# Designing a minibinder against an IPExxxVDY family protein

The target is an IPExxxVDY family protein from Flavobacteriales.

Target sequence: MGAAKLTLELDYDYDFYLLGIRSDLADYRLVYFLNRDLEVRMKRSERDLLLEGLKGAAPTQYTYFEHEEADMDRDWFLASNRGSQLLPSADEGLFSGQEESYRTEYLLPELKTFDYLLVVHGLLGGHQEERLQTLVRNVPGVLAIKNVDPEQLKHRDHLLFLDQ

Starting minibinder: SSDEVRKAIAEFIKKIKKGKDSSSDIKAIVKKMSDDILYYLLQQLEKYLSSNDSNDPFYNDFFEFYWEILEALEDRQ

Structure prediction before any mutation:
């Protein structure tokens, strides 16, 4: 048991580039500007990212957009940092029920002041990283950005599902 | 009804993508539309893109159309 699991954990490499983005824009509008200025074509993923909750809790769903740049050996992801729980049987009230049936949970709680997470695989060195930061900082509707080393995050494993 | 409008827009996009007509490119068709039509379509598409249905099979078709409309309007500024 331990040898196979240990080997798997040692083989994982957090070699993606992570940028927190603060913006009041809806995801589809932010992605339009990112696609335009970064010259990529991120589109909504066919499935949301799901994180399992505590025992008995419904999973939390996070939307994301993705683009595979096969020619450049790069993959792009724009994920919402705020998710919603699927609470399928909580609605019995006279209200809409949506406000009490949904709770905001963060994909990366360490970055809760950032609304979106841009994840990029395959950047080749610091010049490409600096250029990316400059382009994203100047995207319309972007209020702030923050580069974070994923190895320093407690919840960095939440982003491994984007490698799929 | 609003559901009929959504269906008509989805069918219009599908026809553009499958057409044998030389002008099947969404970008080319959008360039010929008036500003009034483009703003109306934008308004409808924003409704569909902001809905909570994360599994809408037409989401990316609507998003691509939204893209082309926004680009066309920016080019006209």
């Amino acid at each position: 048991m331990g040898a196979a699991k240990l080997t798997l954990e040692l083989d994982y490499d957090y070699d993606f580039y992570l940028l927190g983005i603060r913006s009041d824009l809806a995801d589809y509008r932010l992605v339009y500007f990112l696609n335009r200025d970064l010259e990529v074509r991120m589109k909504r993923s066919e499935r949301d990212l799901l994180l399992e909750g505590l025992k008995g809790a419904a999973p939390t769903q996070y939307t994301y957009f993705e683009h595979e740049e096969a020619d450049m050996d790069r993959d792009w992801f724009l994920a919402s940092n705020r998710g919603s729980q699927l609470l399928p049987s909580a609605d019995e009230g006279l209200f809409s029920g949506q406000e009490e049936s949904y709770r905001t949970e963060y994909l990366l709680p360490e970055l809760k002041t950032f609304d979106y997470l841009l994840v990029v695989h395959g950047l080749l060195g610091g010049h490409q990283e600096e250029r990316l930061q400059t382009l994203v900082r100047n995207v319309p509707g972007v209020l702030a950005i923050k580069n974070v080393d994923p190895e320093q995050l407690k919840h960095r494993d939440h982003l491994l599902f984007l490698d799929q | 009804s609003s559901d009929e409008v959504r269906k008509a827009i989805a069918e219009f996009i599908k026809k553009i993508k499958k057409g044998k007509d030389s002008s099947s490119d969404i970008k080319a068709i959008v360039k010929k539309m008036s500003d009034d039509i483009l703003y109306y379509l934008l308004q409808q598409l924003e409704k569909y893109l902001s809905s909570n249905d994360s599994n809408d099979p037409f989401y990316n078709d609507f998003f691509e159309f939204y893209w082309e409309i926004l680009e066309a309007l920016e080019d006209r500024q």

All structures here are modeled, so every effect on binding is a prediction, not a measurement.

## Trial 1: S54W and F63V

Binder loop residue S54 grazes the target's R44 and D48, while F63, in helix 4, rests against the target's Y28, V31 and F65. How does swapping both compare with the reference, the best design so far, here the starting one?

The variant ranks far worse. W54 reaches the target's R44 and T63, but V63 loses steady contact, and binder N60 loses its hydrogen bond. Valine is probably too short to replace the ring.

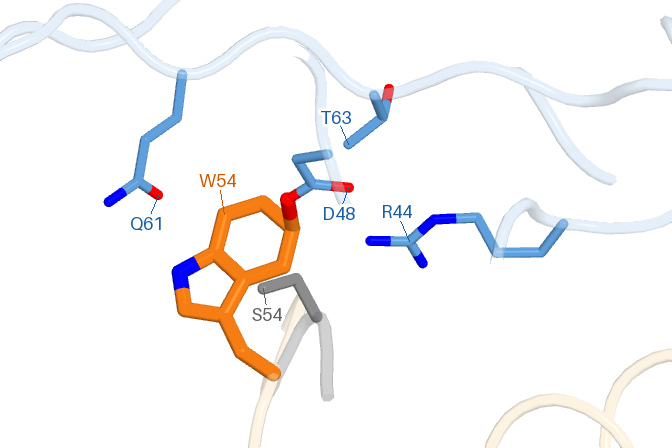
S54W near target R44, D48 and T63, with the old side chain gray, the new one orange and target residues blue. Dashes in these pictures mark polar contacts in a single prediction; a bond that most other predictions lack is treated as absent in the text.

## Trial 2: E46Q and E74W

Binder E46, in helix 3, brushes the target's Y28 and R29. E74, in helix 4, lies against and hydrogen-bonds to target Y32 and forms a salt bridge with target R36. What happens without these two acids?

Predicted binding is far worse, and the model cannot place the binder reliably. Tryptophan cannot form the salt bridge, a plausible cause, though E46Q may contribute.

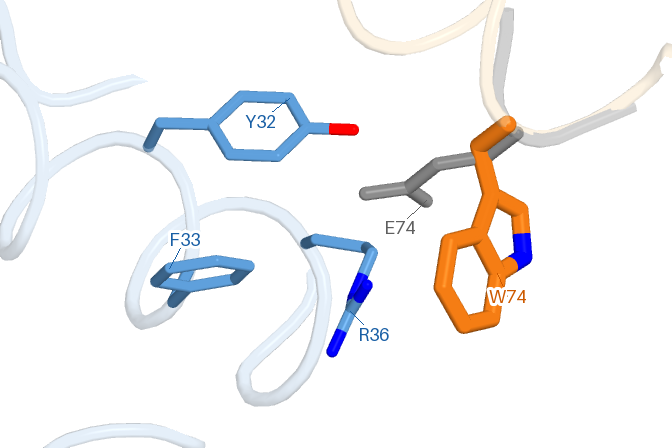
E74W overlaid on the reference pose, near target Y32, F33 and R36.

## Trial 3: S54Q and N60Q

Binder S54 skims the target's R44 and D48. N60, in helix 4, touches target K43 and R44 and hydrogen-bonds to the R44 backbone. How does glutamine fare at both positions?

The pair is predicted to be strongly deleterious, leaving the pose uncertain. Backbone hydrogen bonds need precise geometry, so Q60 may overshoot despite keeping the amide.

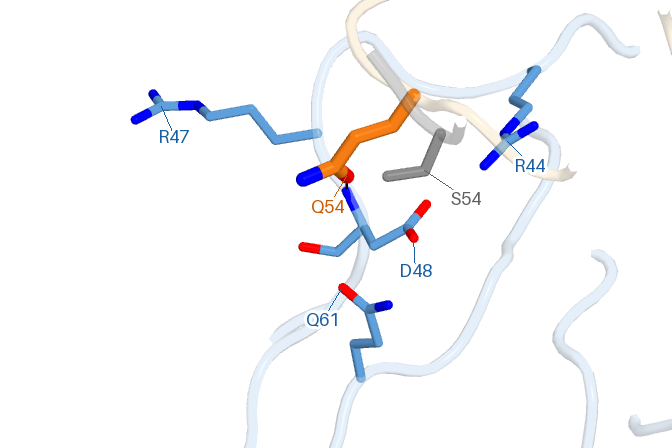
S54Q near target R44, R47 and D48.

## Trial 4: E46H, L49V and Y59F

In binder helix 3, E46 lies just within reach of target Y28 and R29, and L49 leans on Y28. Y59, in helix 4, meets target R44 and F65. What do these three swaps do?

The design ranks far lower, with no dependable pose. A shorter side chain at 49 or the missing hydroxyl at 59 could matter, but the effects cannot be separated.

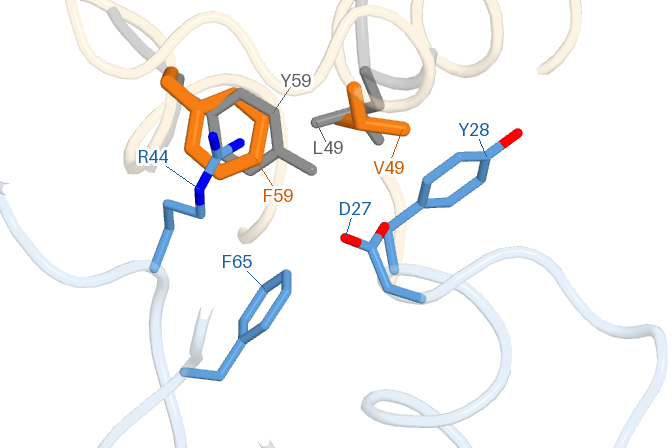
Y59F and L49V overlaid on the reference pose, near target Y28, R44 and F65.

## Trial 5: E46D and Y66D

Binder E46 has only glancing contact with target Y28 and R29. Y66, in helix 4, touches Y28 and hydrogen-bonds to R29. What if both become aspartate?

The change is predicted to be neutral, so the reference stays. Both aspartates form salt bridges with target R29, which may offset losing the ring's packing.

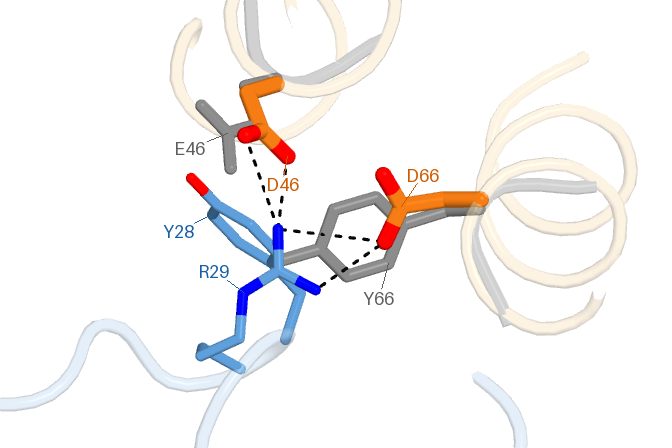
E46D and Y66D near target Y28 and R29.

## Trial 6: E46D, L49V and E71H

Binder E46 grazes target Y28 and R29, L49 rests on Y28, and E71, in helix 4, brushes target Y32. How does this combination fare?

By the model, it is far less likely to bind, and its placement is unreliable. E46D was tolerated in trial 5, so suspicion falls on the other swaps, especially L49V, shared with trial 4.

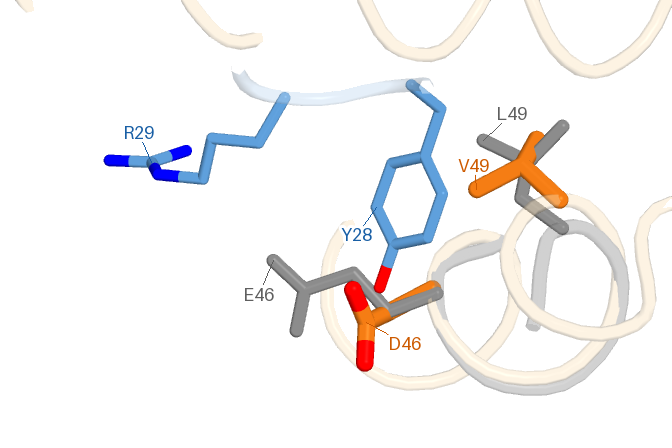
E46D and L49V overlaid on the reference pose, near target Y28 and R29.

## Trial 7: S54D, Y59F and E71K

Binder S54 skims target R44 and D48, Y59 lies against target R44 and F65, and E71 grazes target Y32. What follows from swapping all three?

The variant ranks far worse, without a trustworthy pose. Charge repulsion is possible, since D54 would sit near target D48 and K71 near target R36, but Y59F may also contribute.

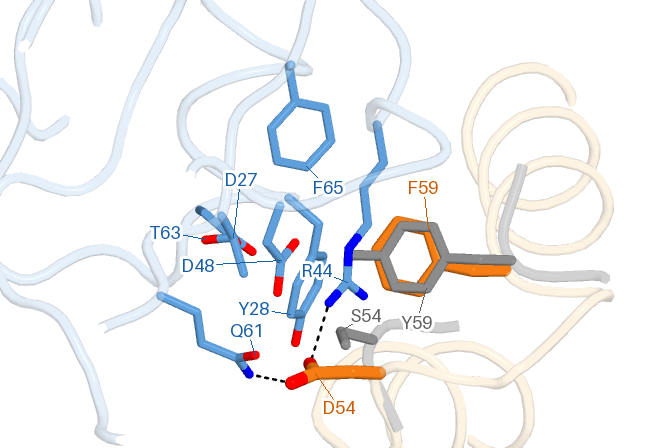
Y59F and S54D near target R44, D48 and F65.

## Trial 8: F63V and W67S

In binder helix 4, F63 contacts target Y28, V31 and F65, and W67 contacts target Y32, N35 and R41. What if both shrink?

The design is predicted to bind far worse. S67 keeps only target Y32, V63 has no lasting partner, and binder Y59 loses target F65. The last two effects echo trial 1, suggesting that the ring at 63 also supports neighboring contacts.

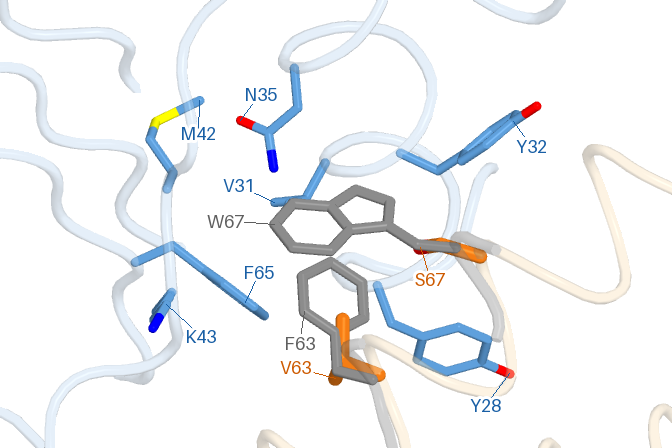
F63V and W67S near target Y28, V31, Y32 and F65.

## Trial 9: S50A, S54E and E74S

Binder S50, in helix 3, touches target Y28, and S54 brushes target R44 and D48. E74 bonds with target Y32 and R36. How do these swaps rank?

They rank far lower, and the model finds no convincing arrangement. As in trial 2, removing E74's charge is a likely factor, though E54 could also repel target D48.

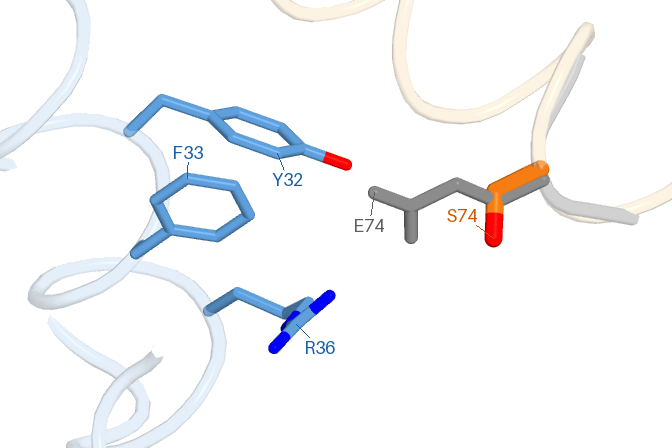
E74S overlaid on the reference pose, near target Y32, F33 and R36.

## Trial 10: W67H and E71L

Binder W67 spans target Y32, N35 and R41, while E71 only grazes Y32. What do a smaller ring and a nonpolar side chain do here?

The variant ranks better and becomes the reference, carrying both swaps forward. H67 keeps only target Y32, while L71 settles against Y32 and target R36. Leucine plausibly suits the tyrosine ring and the arginine's hydrocarbon stem, though neither swap is tested alone.

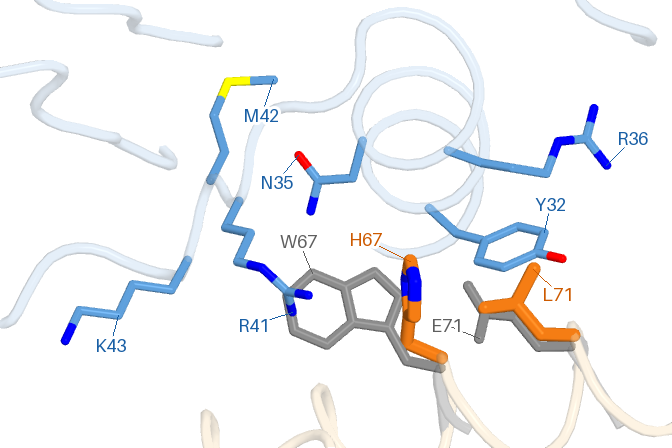
W67H and E71L near target Y32, N35, R36 and R41.

## Trial 11: S50D, D53A and D56V

Binder S50 touches target Y28, while loop residues D53 and D56 make no persistent target contact. What happens when all three change?

The design ranks worse. D50 adds a hydrogen bond to target Y28, binder E46 also meets that ring, A53 brushes target R44, and V56 finds no partner. These contacts do not explain the decline, but the aspartates may help shape the loop.

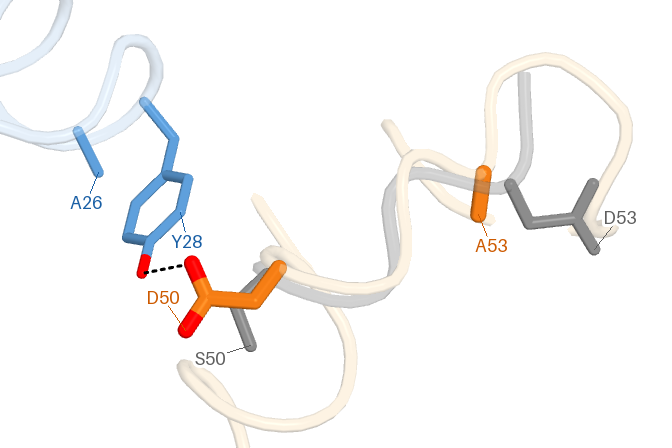
S50D and D53A, with target A26 and Y28.

## Trial 12: N60W and Y66E

Binder N60 touches target K43 and hydrogen-bonds to the R44 backbone. Y66 engages target Y28 and R29. How do tryptophan and glutamate fare in their places?

The pair is predicted to be strongly deleterious, with no reliable pose. An acid at 66 was tolerated in trial 5, so bulky W60 is the likelier cause.

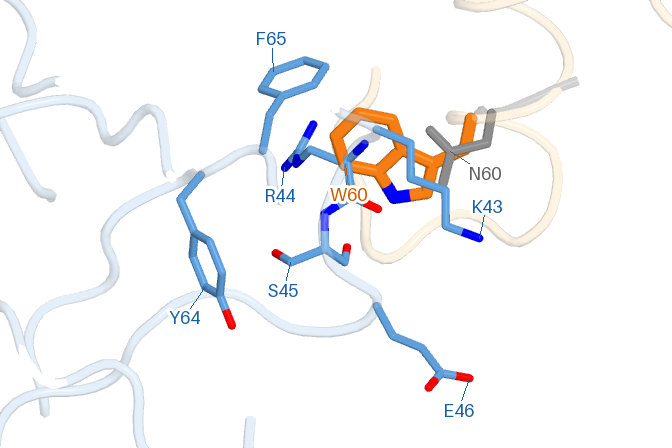
N60W overlaid on the reference pose, near target K43, R44 and F65.

## Trial 13: D35T, S50D and L70M

In binder helix 3, D35 has no regular target contact and S50 touches target Y28. L70, in helix 4, meets target R29 and Y32. What do these swaps do together?

The variant is predicted to bind better, and all three enter the reference. D50 hydrogen-bonds to target Y28, M70 keeps Y32, and T35 stays off the interface. Binder S54 gains a hydrogen bond to target D48, and binder Y66 reaches Y32. The new bonds may help, but S50D also appeared in trial 11 and cannot take sole credit.

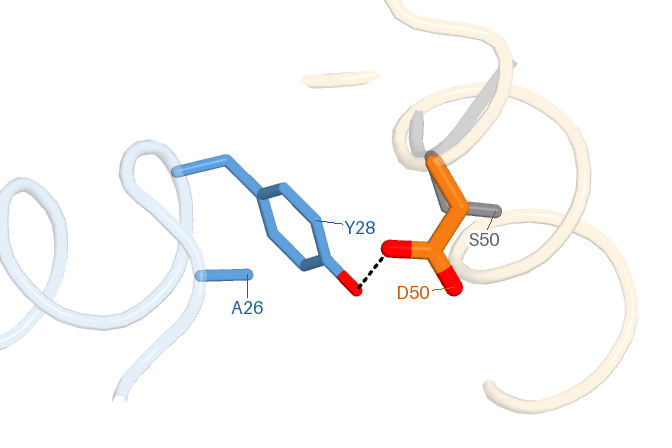
S50D near target A26 and Y28.

## Trial 14: Y59A, L71F and E74R

Binder Y59 rests against target R44 and F65, while L71 and E74 both engage target Y32 and R36. What results from changing all three?

By the model, binding is far less likely, and the pose shifts. F71 adds target R41, but A59 and R74 keep only faint contacts, and binder S54 loses its hydrogen bond. Removing the ring at 59 and placing a positive charge beside target R36 probably both hurt.

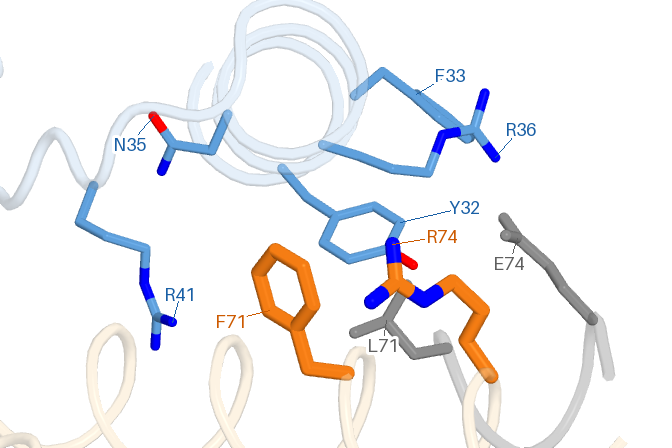
L71F and E74R near target Y32, R36 and R41.

## Trial 15: N60D, F63D and H67E

Binder N60 contacts target K43 and R44, F63 meets target Y28, V31 and F65, and H67 touches target Y32. How do acids fare along this helix face?

The design ranks far lower, and its pose is unresolved. D63 would put a charge against a nonpolar patch, probably a heavy cost, though the other swaps may add to it.

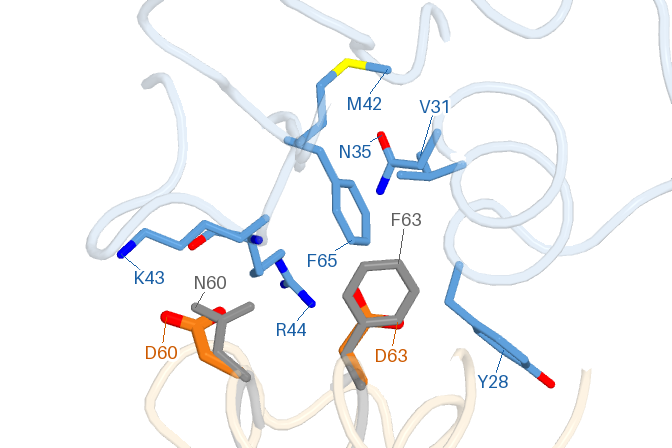
F63D and N60D overlaid on the reference pose, near target Y28, V31, R44 and F65.

## Trial 16: E46L and L49I

In the reference, binder E46 now forms a salt bridge with target R29, and L49 leans on target Y28. What do these nonpolar swaps do?

Predicted binding is far worse. Both new residues touch target Y28, but the salt bridge and binder S54's hydrogen bond disappear. Extra packing may not replace those bonds, and isoleucine, branched near the backbone like valine, may fit poorly at 49.

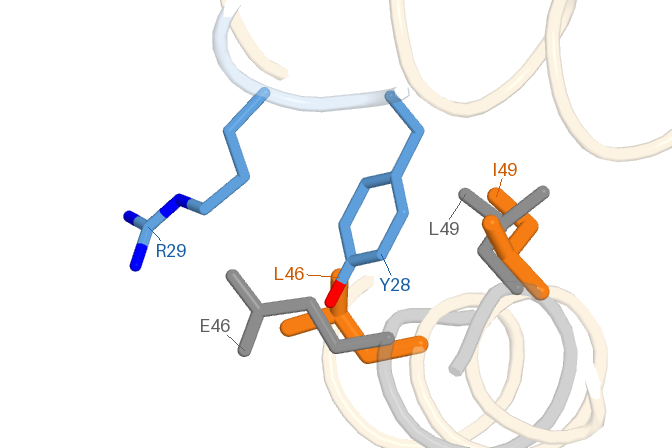
E46L and L49I near target Y28 and R29.

## Trial 17: D50M and H67T

Binder D50 touches and hydrogen-bonds to target Y28, and H67 lies against target Y32. How do methionine and threonine compare?

The variant ranks about the same, and the reference stands. M50 keeps contact with target Y28 without the hydrogen bond, and T67 still meets Y32. Both positions appear to tolerate some variety.

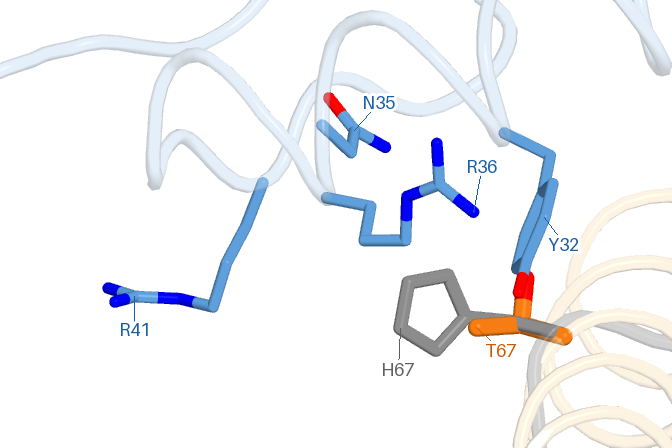
H67T near target Y32, N35 and R36.

## Trial 18: Y59F and L71Y

Binder Y59 contacts target R44 and F65, and L71 contacts target Y32 and R36. What happens when one loses a hydroxyl and the other becomes aromatic?

The design ranks worse. Both residues keep their partners, though binder S54 loses its hydrogen bond to target D48. The contacts do not reveal which swap is responsible.

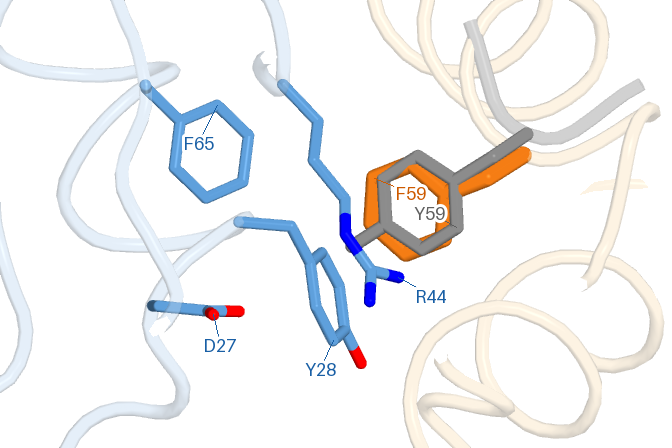
Y59F near target Y28, R44 and F65.

## The final design

The best design comes from trial 13. It carries D35T, S50D, W67H, L70M and E71L, has a confidently predicted interface, and ranks far better than the start.

Final sequence: SSDEVRKAIAEFIKKIKKGKDSSSDIKAIVKKMSTDILYYLLQQLEKYLDSNDSNDPFYNDFFEFYHEIMLALEDRQ

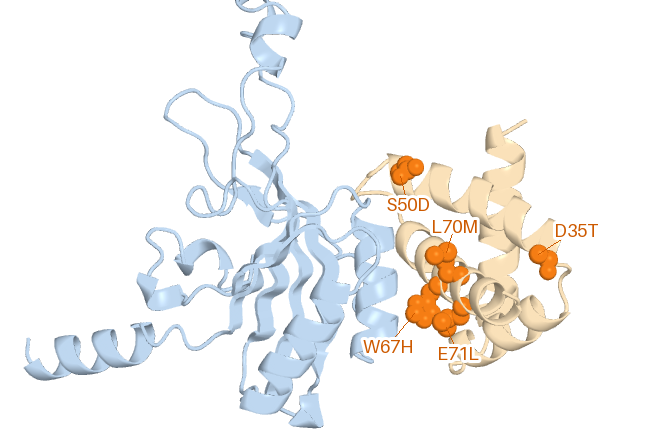
The final complex, with the target pale blue, the binder pale orange and side chains that differ from the start as orange spheres.

## What this target wants

The predictions favor a binder whose helix 4 covers the target's Y28, V31, Y32 and F65, with polar bonds around that patch. Since swaps always come in groups, preferences at single positions are inferences.

On the binder, the model favors aromatic F63 against the nonpolar patch, Y59 against target R44 and F65, and leucine at 49 against target Y28. Compact N60 suits the target's R44 backbone, and small S54 can bond to target D48. Acids at 46 and 74 complement target R29 and R36. Around target Y32, the favored set is H67, M70 and L71. Positions 50, 66 and 67 appear more flexible.

The predictions argue against shrinking or charging 63, enlarging 54 or 60, putting valine or isoleucine at 49, replacing Y59, and removing the negative charge at 46 or 74.